User: What kind of surface does this minibinder cover? Its target is a HEAT repeat domain-containing protein from the Bacteroidota/Chlorobiota group.

Target: MTLDLIKYLKGGDLRSNAKAKELATLIETQYDFNALFHFLHSKDRLLIMRAADVLEKISRGHPNYLWPHQRDILHFLKTAKHKEFKWHLAQMVGRLPLTPIQRLEVSDVLTSWVTDSSESKIVRVNALQALYDINKQYHEREGEIQELIRNLKKEKIPSLISRIRKLTSS

Starting binder: MSMSKEEYLEYLFNTARSIWKKDGSKAGKAAAKEILDRAADLAVDSPEGEKIFDRISDLKYIISQGYDPDDDDYLD

Computed backbone of the complex, before any changes:
Amino acid sequence: MTLDLIKYLKGGDLRSNAKAKELATLIETQYDFNALFHFLHSKDRLLIMRAADVLEKISRGHPNYLWPHQRDILHFLKTAKHKEFKWHLAQMVGRLPLTPIQRLEVSDVLTSWVTDSSESKIVRVNALQALYDINKQYHEREGEIQELIRNLKKEKIPSLISRIRKLTSS
Amino acid sequence: MSMSKEEYLEYLFNTARSIWKKDGSKAGKAAAKEILDRAADLAVDSPEGEKIFDRISDLKYIISQGYDPDDDDYLD
């Protein structure tokens, strides 16, 4: 019995939001996850947004489902145009088994998002969180992260300050 | 019935935001997100809906994350 992913992602009725959460509970194998992941290659912004949301939810408990897609995720980081795709990518990228070179690449992209004052504040906040987590895990670039945080505080943007307080509070 | 599509989308957005601000319970957030989902479907079908789609996406994500309903900073 094949799961009809289009039905869940292309809401033509009032069930779209409930269906996304329901869909996350129905994905129980790598095979089903891969089928859902394929929708990120769509040109449909709403389809990408809904698929990425579900994939992000699933990968919280099953980060290994993302690992076969590592190359694609890194490519999406560099090419994503829409803010909702970017903010979901930021949530997932730290769940990958990144090599040292890949961590540099990822950190550079995330830094460019964090420091871009024209970027979505949600993207900036999620990128900061991801950047902080990756570099904390590997004990890398700590001085650069502290300098970044110091500069971000100067912008006096409530959402960034709130996230910085959470990150630096223990 | 004489609203433009843009006016109707703005109406749906403001309604969802009002529900969210008035009722932060699970039921209130679900109702707001359902309205935003309907608005997203309508917005994606037209060029004039693109800017409103950005705002719809922001609010839907904010509600889903449980962010403070009075914190407008996340809305561009």

Expert: It covers a mostly helical face where lysines and arginines mingle with acidic residues and hydrophobic ones, including target L46, M49, W87 and I122. Every structure and effect described here is predicted, not measured.

User: Call the best binder so far the parent. What happens when it takes the mutations E50->R and Y61->N?

Expert: Both lie in binder helix 3. E50 grazes target R45, while Y61 rests against target W87, Q91 and I122 and hydrogen bonds to Q91 and N126. The variant ranks worse and has no reliable placement on the target. Losing the well-connected tyrosine is the likelier cause.

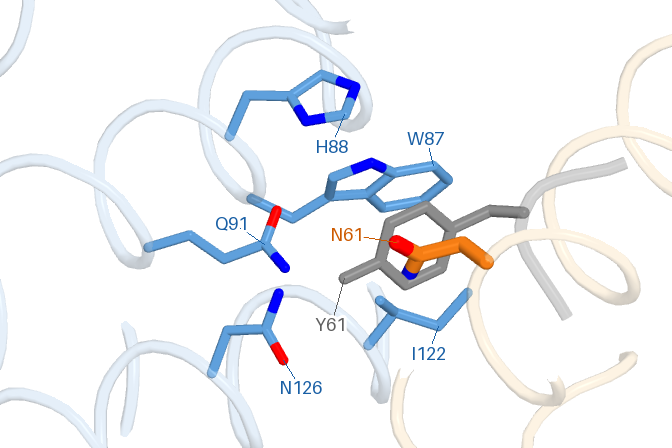
Y61->N beside target W87, Q91, I122 and N126, with the old side chain gray, the new one orange and target residues blue. Throughout, dashed lines are the polar contacts of just the one model drawn; some don't hold up in repeat predictions, and the text doesn't count them.

User: What about E34->F with D58->W?

Expert: E34, in helix 2, brushes target L14. D58, in helix 3, forms a salt bridge with target K83 and touches I122. The pair is computed to be unfavorable, and no dependable binding arrangement emerges. Tryptophan may be too bulky here, though either mutation could be responsible.

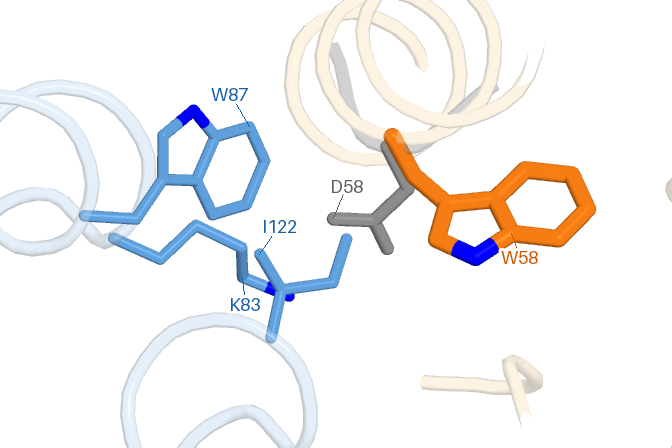
D58->W beside target K83, W87 and I122.

User: And E34->R with R38->P?

Expert: Both helix 2 residues meet target L14, R38 more fully than E34. The ranking hardly moves, so the parent stays. P38 still touches target L14, and R34 finds no lasting partner. Proline often disrupts helices, and the contacts do not explain its tolerance here.

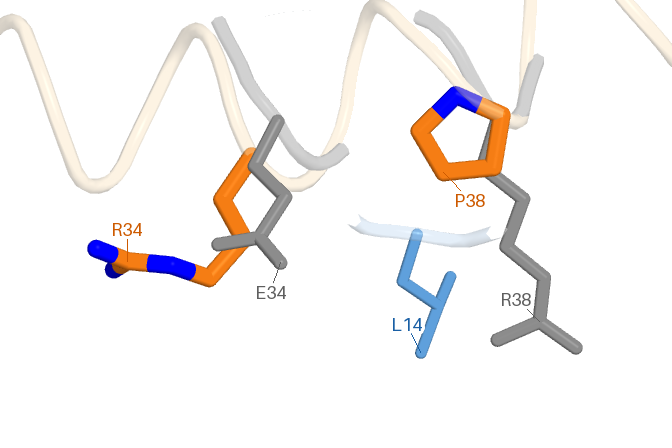
R38->P and E34->R with target L14.

User: How do F53->E and D58->E fare?

Expert: F53, in helix 3, covers target R45, L46 and M49, and D58 pairs with target K83. This variant ranks about level and is not kept. E53 loses steady contact, while E58 retains the salt bridge and reaches target W87. The binder shifts, and new hydrogen bonds to target Q91, N126 and S162 may offset the lost packing.

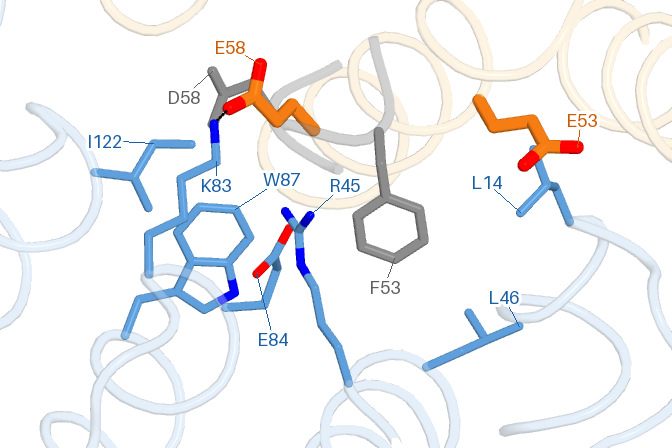
D58->E and F53->E with target R45, L46, K83, W87 and I122.

User: What do Y61->D and D76->E do?

Expert: Y61 sits against target W87, Q91 and I122, whereas the terminal D76 only skims target K83 and K121. The result is a poorer predicted binder whose position is uncertain. A short, charged aspartate probably cannot replace the ring's packing.

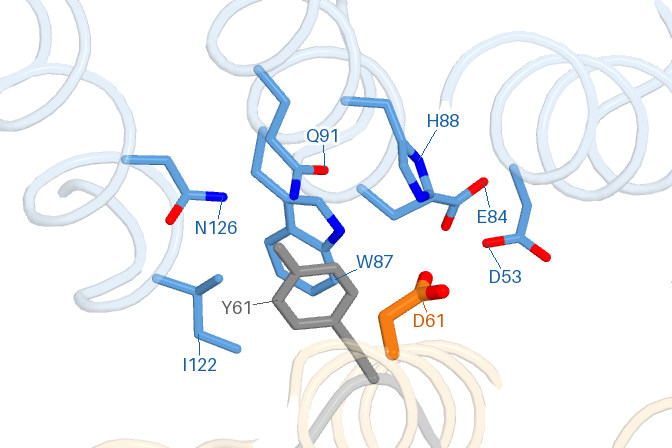
Y61->D among target W87, H88, Q91, I122 and N126.

User: Suppose the mutations are D37->W and F53->T?

Expert: D37, in helix 2, touches target N17 and pairs with R50, while F53 lies over target R45, L46 and M49. The combination is computed to be roughly neutral, leaving the parent in place. W37 spreads across target S16 through K19, and T53 makes no consistent contact. Gains at one site may balance losses at the other.

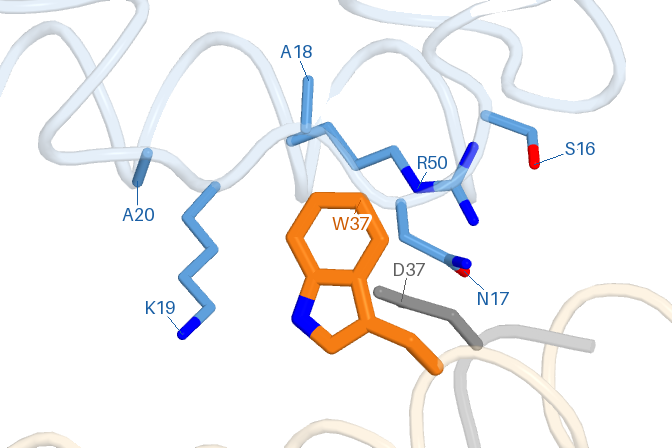
D37->W with target S16, N17, A18, K19 and R50.

User: What if Y61->N comes with D76->L?

Expert: Y61 supplies packing and hydrogen bonds around target Q91, and D76 lightly meets target K83 and K121. This variant ranks worse, with no trustworthy fit. Asparagine has now fared poorly with different companions, which points toward position 61.

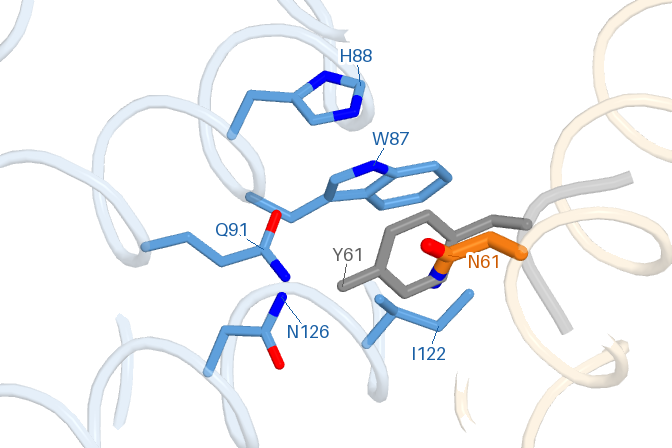
Y61->N among target W87, H88, Q91, I122 and N126.

User: And D37->S with Y61->R?

Expert: These replace the acid paired with target R50 and the ring against target W87. The change is computed to be unfavorable, and the complex is too uncertain to read contacts from. It suggests that a long side chain alone cannot substitute for tyrosine, although D37->S may contribute.

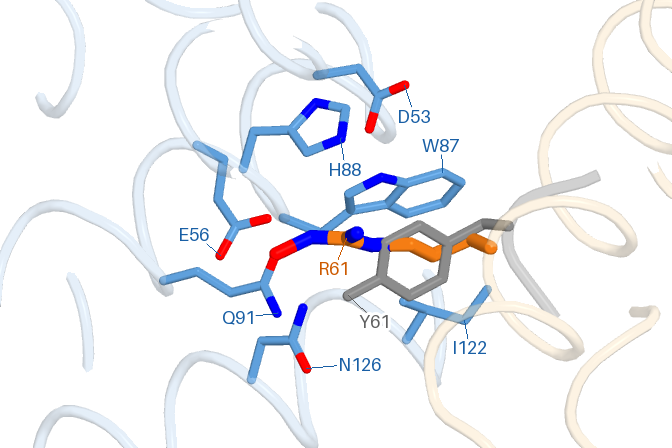
Y61->R with target D53, E56, W87, Q91 and N126.

User: How about D58->S with K60->R?

Expert: D58 contacts target K83 and I122, while K60, also in helix 3, holds its positive charge near target R50. The variant ranks far better and becomes the parent. R60 hydrogen bonds to target N17 and forms a salt bridge with target D53. S58 makes only glancing contacts, and binder D54 takes over the bridge to target K83. Exchanging repulsion for attraction plausibly helps, but neither mutation is tested alone.

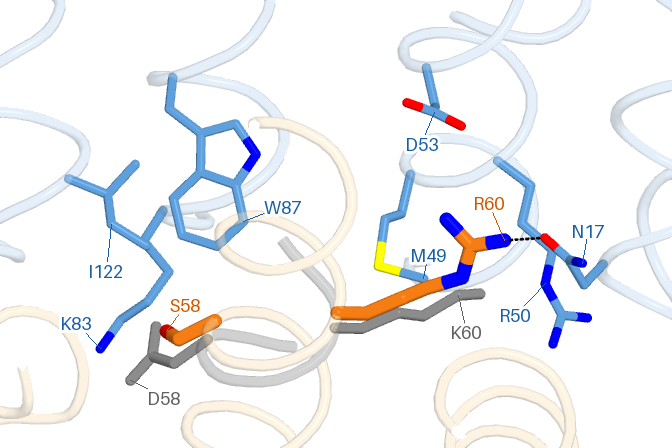
D58->S and K60->R with target N17, R50, D53, K83 and I122.

User: From that parent, what do D54->W and Y61->F give?

Expert: D54, in helix 3, bridges target R45 and K83, and Y61 hydrogen bonds to target Q91 and N126. They give a poorer predicted binder. W54 lies against target R45, L46, M49 and E84, and F61 preserves the ring's packing without its hydrogen bonds. The binder also shifts, separating its D41 from target R50. Extra hydrophobic contact apparently fails to repay the lost polar interactions.

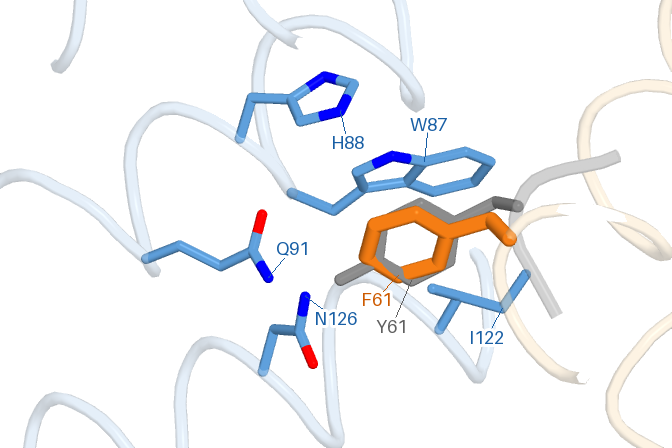
Y61->F beside target W87, Q91, I122 and N126.

User: What about D41->E and S64->D?

Expert: D41, in helix 2, pairs with target R50, while S64, in helix 3, has no regular partner. This pair is computed to be favorable and is carried forward. E41 keeps the salt bridge and also leans against target R50. D64 pairs with target K57, despite lying near the acidic target D53. These gains seem to outweigh that repulsion and the loss of binder R60's bridge to D53.

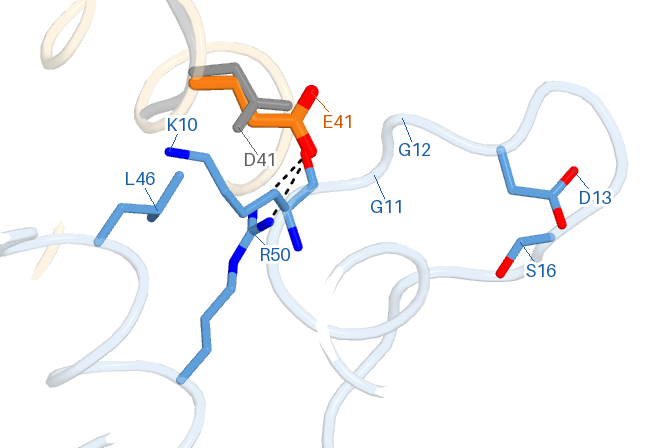
D41->E with target G11, L46 and R50.

User: And D64->N with D76->E?

Expert: D64 holds that bridge to target K57, and D76 just reaches target K121. The variant ranks below its parent. N64 merely brushes target N17 and D53, while E76 stays peripheral. Asparagine resembles aspartate in size but is neutral, so the lost charge is the likely explanation.

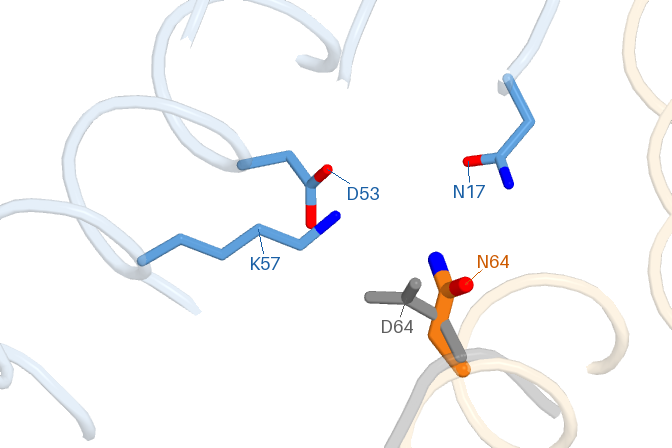
D64->N beside target N17, D53 and K57.

User: What comes of D37->S with Y61->S?

Expert: D37 holds target R50 through a salt bridge and a backbone hydrogen bond, and Y61 spans target W87, Q91, I122 and N126. A far poorer predicted binder results. S37 retains only the backbone bond, and S61 touches only target W87. Serine is probably too small to fill the tyrosine's place, though the lost salt bridge may also matter.

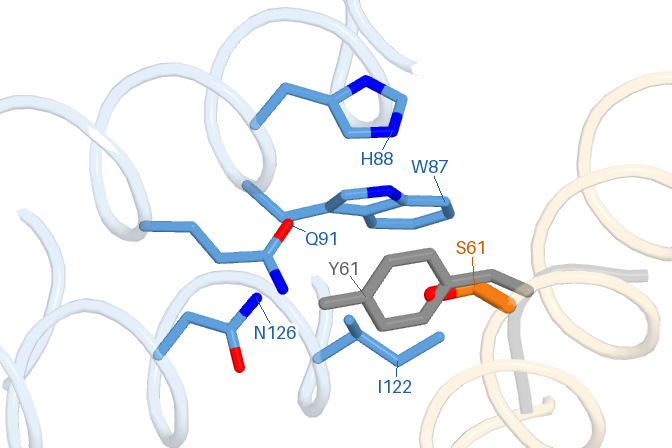
Y61->S among target W87, Q91, I122 and N126.

User: How do S57->F and Y74->I compare with the parent?

Expert: S57, in helix 3, sits against target W87, and the loop residue Y74 covers target K121, I122, V125 and S159. The variant ranks far worse. I74 keeps the same neighbors and F57 adds target M49 and E84, but binder E41 and the backbone of D37 lose their bonds to target R50. Bulk at 57 may pry helix 2 away, or isoleucine may cover its patch less well.

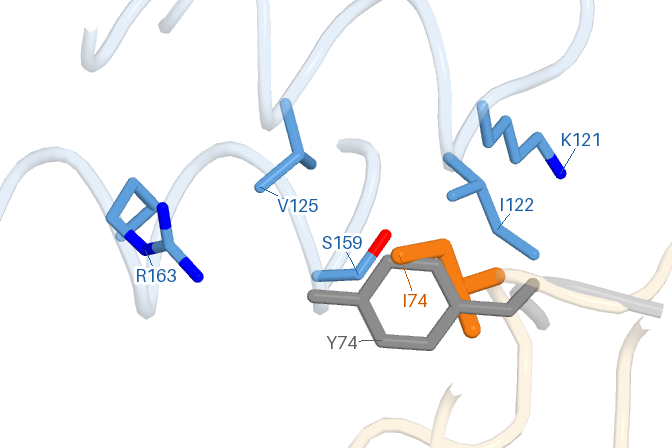
Y74->I with target K121, I122, V125 and S159.

User: And A40->L with I62->M?

Expert: A40, in helix 2, scarcely reaches target L46 and R50, while I62, in helix 3, rests on target I122. This is a better predicted binder, and both mutations are kept. L40 nestles against target L46 and M49, M62 loosens its contact with target I122, and binder R60 regains its bridge to target D53. Leucine filling out the hydrophobic patch is a plausible cause, though it is not isolated.

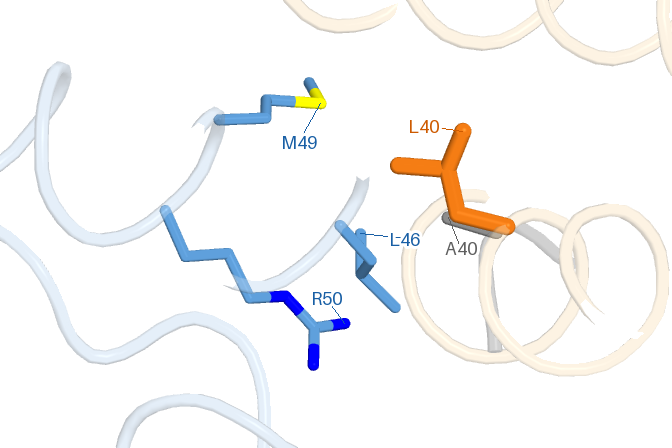
A40->L beside target L46, M49 and R50.

User: Which design ranks best overall, and what does this target want?

Expert: The design carrying A40->L, D41->E, D58->S, K60->R, I62->M and S64->D leads. It ranks far better than the start and has a confidently predicted interface.

Final binder: MSMSKEEYLEYLFNTARSIWKKDGSKAGKAAAKEILDRALELAVDSPEGEKIFDRISSLRYMIDQGYDPDDDDYLD

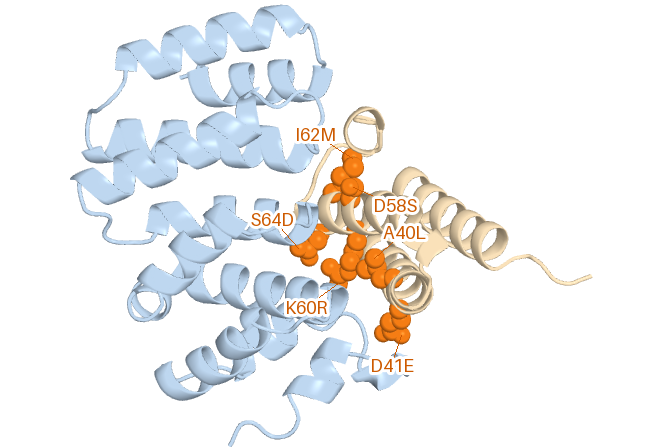
The whole final complex, with the target pale blue, the binder pale orange and side chains that differ from the start as orange spheres.

The predictions favor tyrosine at binder position 61, with its ring against target W87 and I122 and hydrogen bonds to Q91 and N126. Every variant replacing it ranks worse, even with phenylalanine, although each also carries another mutation.

Around it, they favor complementary charges: binder D37 and E41 at target R50, binder D54 at target R45 and K83, binder D64 at target K57, and binder R60 at target D53. Leucine at 40 suits target L46 and M49. Binder F53 shares that patch, but variants replacing it rank about level. In the binder's tail, Y67 hydrogen bonds to target R163, while D73 and Y74 cover the area around target K121 and S159.

Small serines suit positions 57 and 58. The predictions argue against removing the charge at 64 or placing large aromatics at 54, 57 or 58, with the caution that all these lessons come from paired mutations.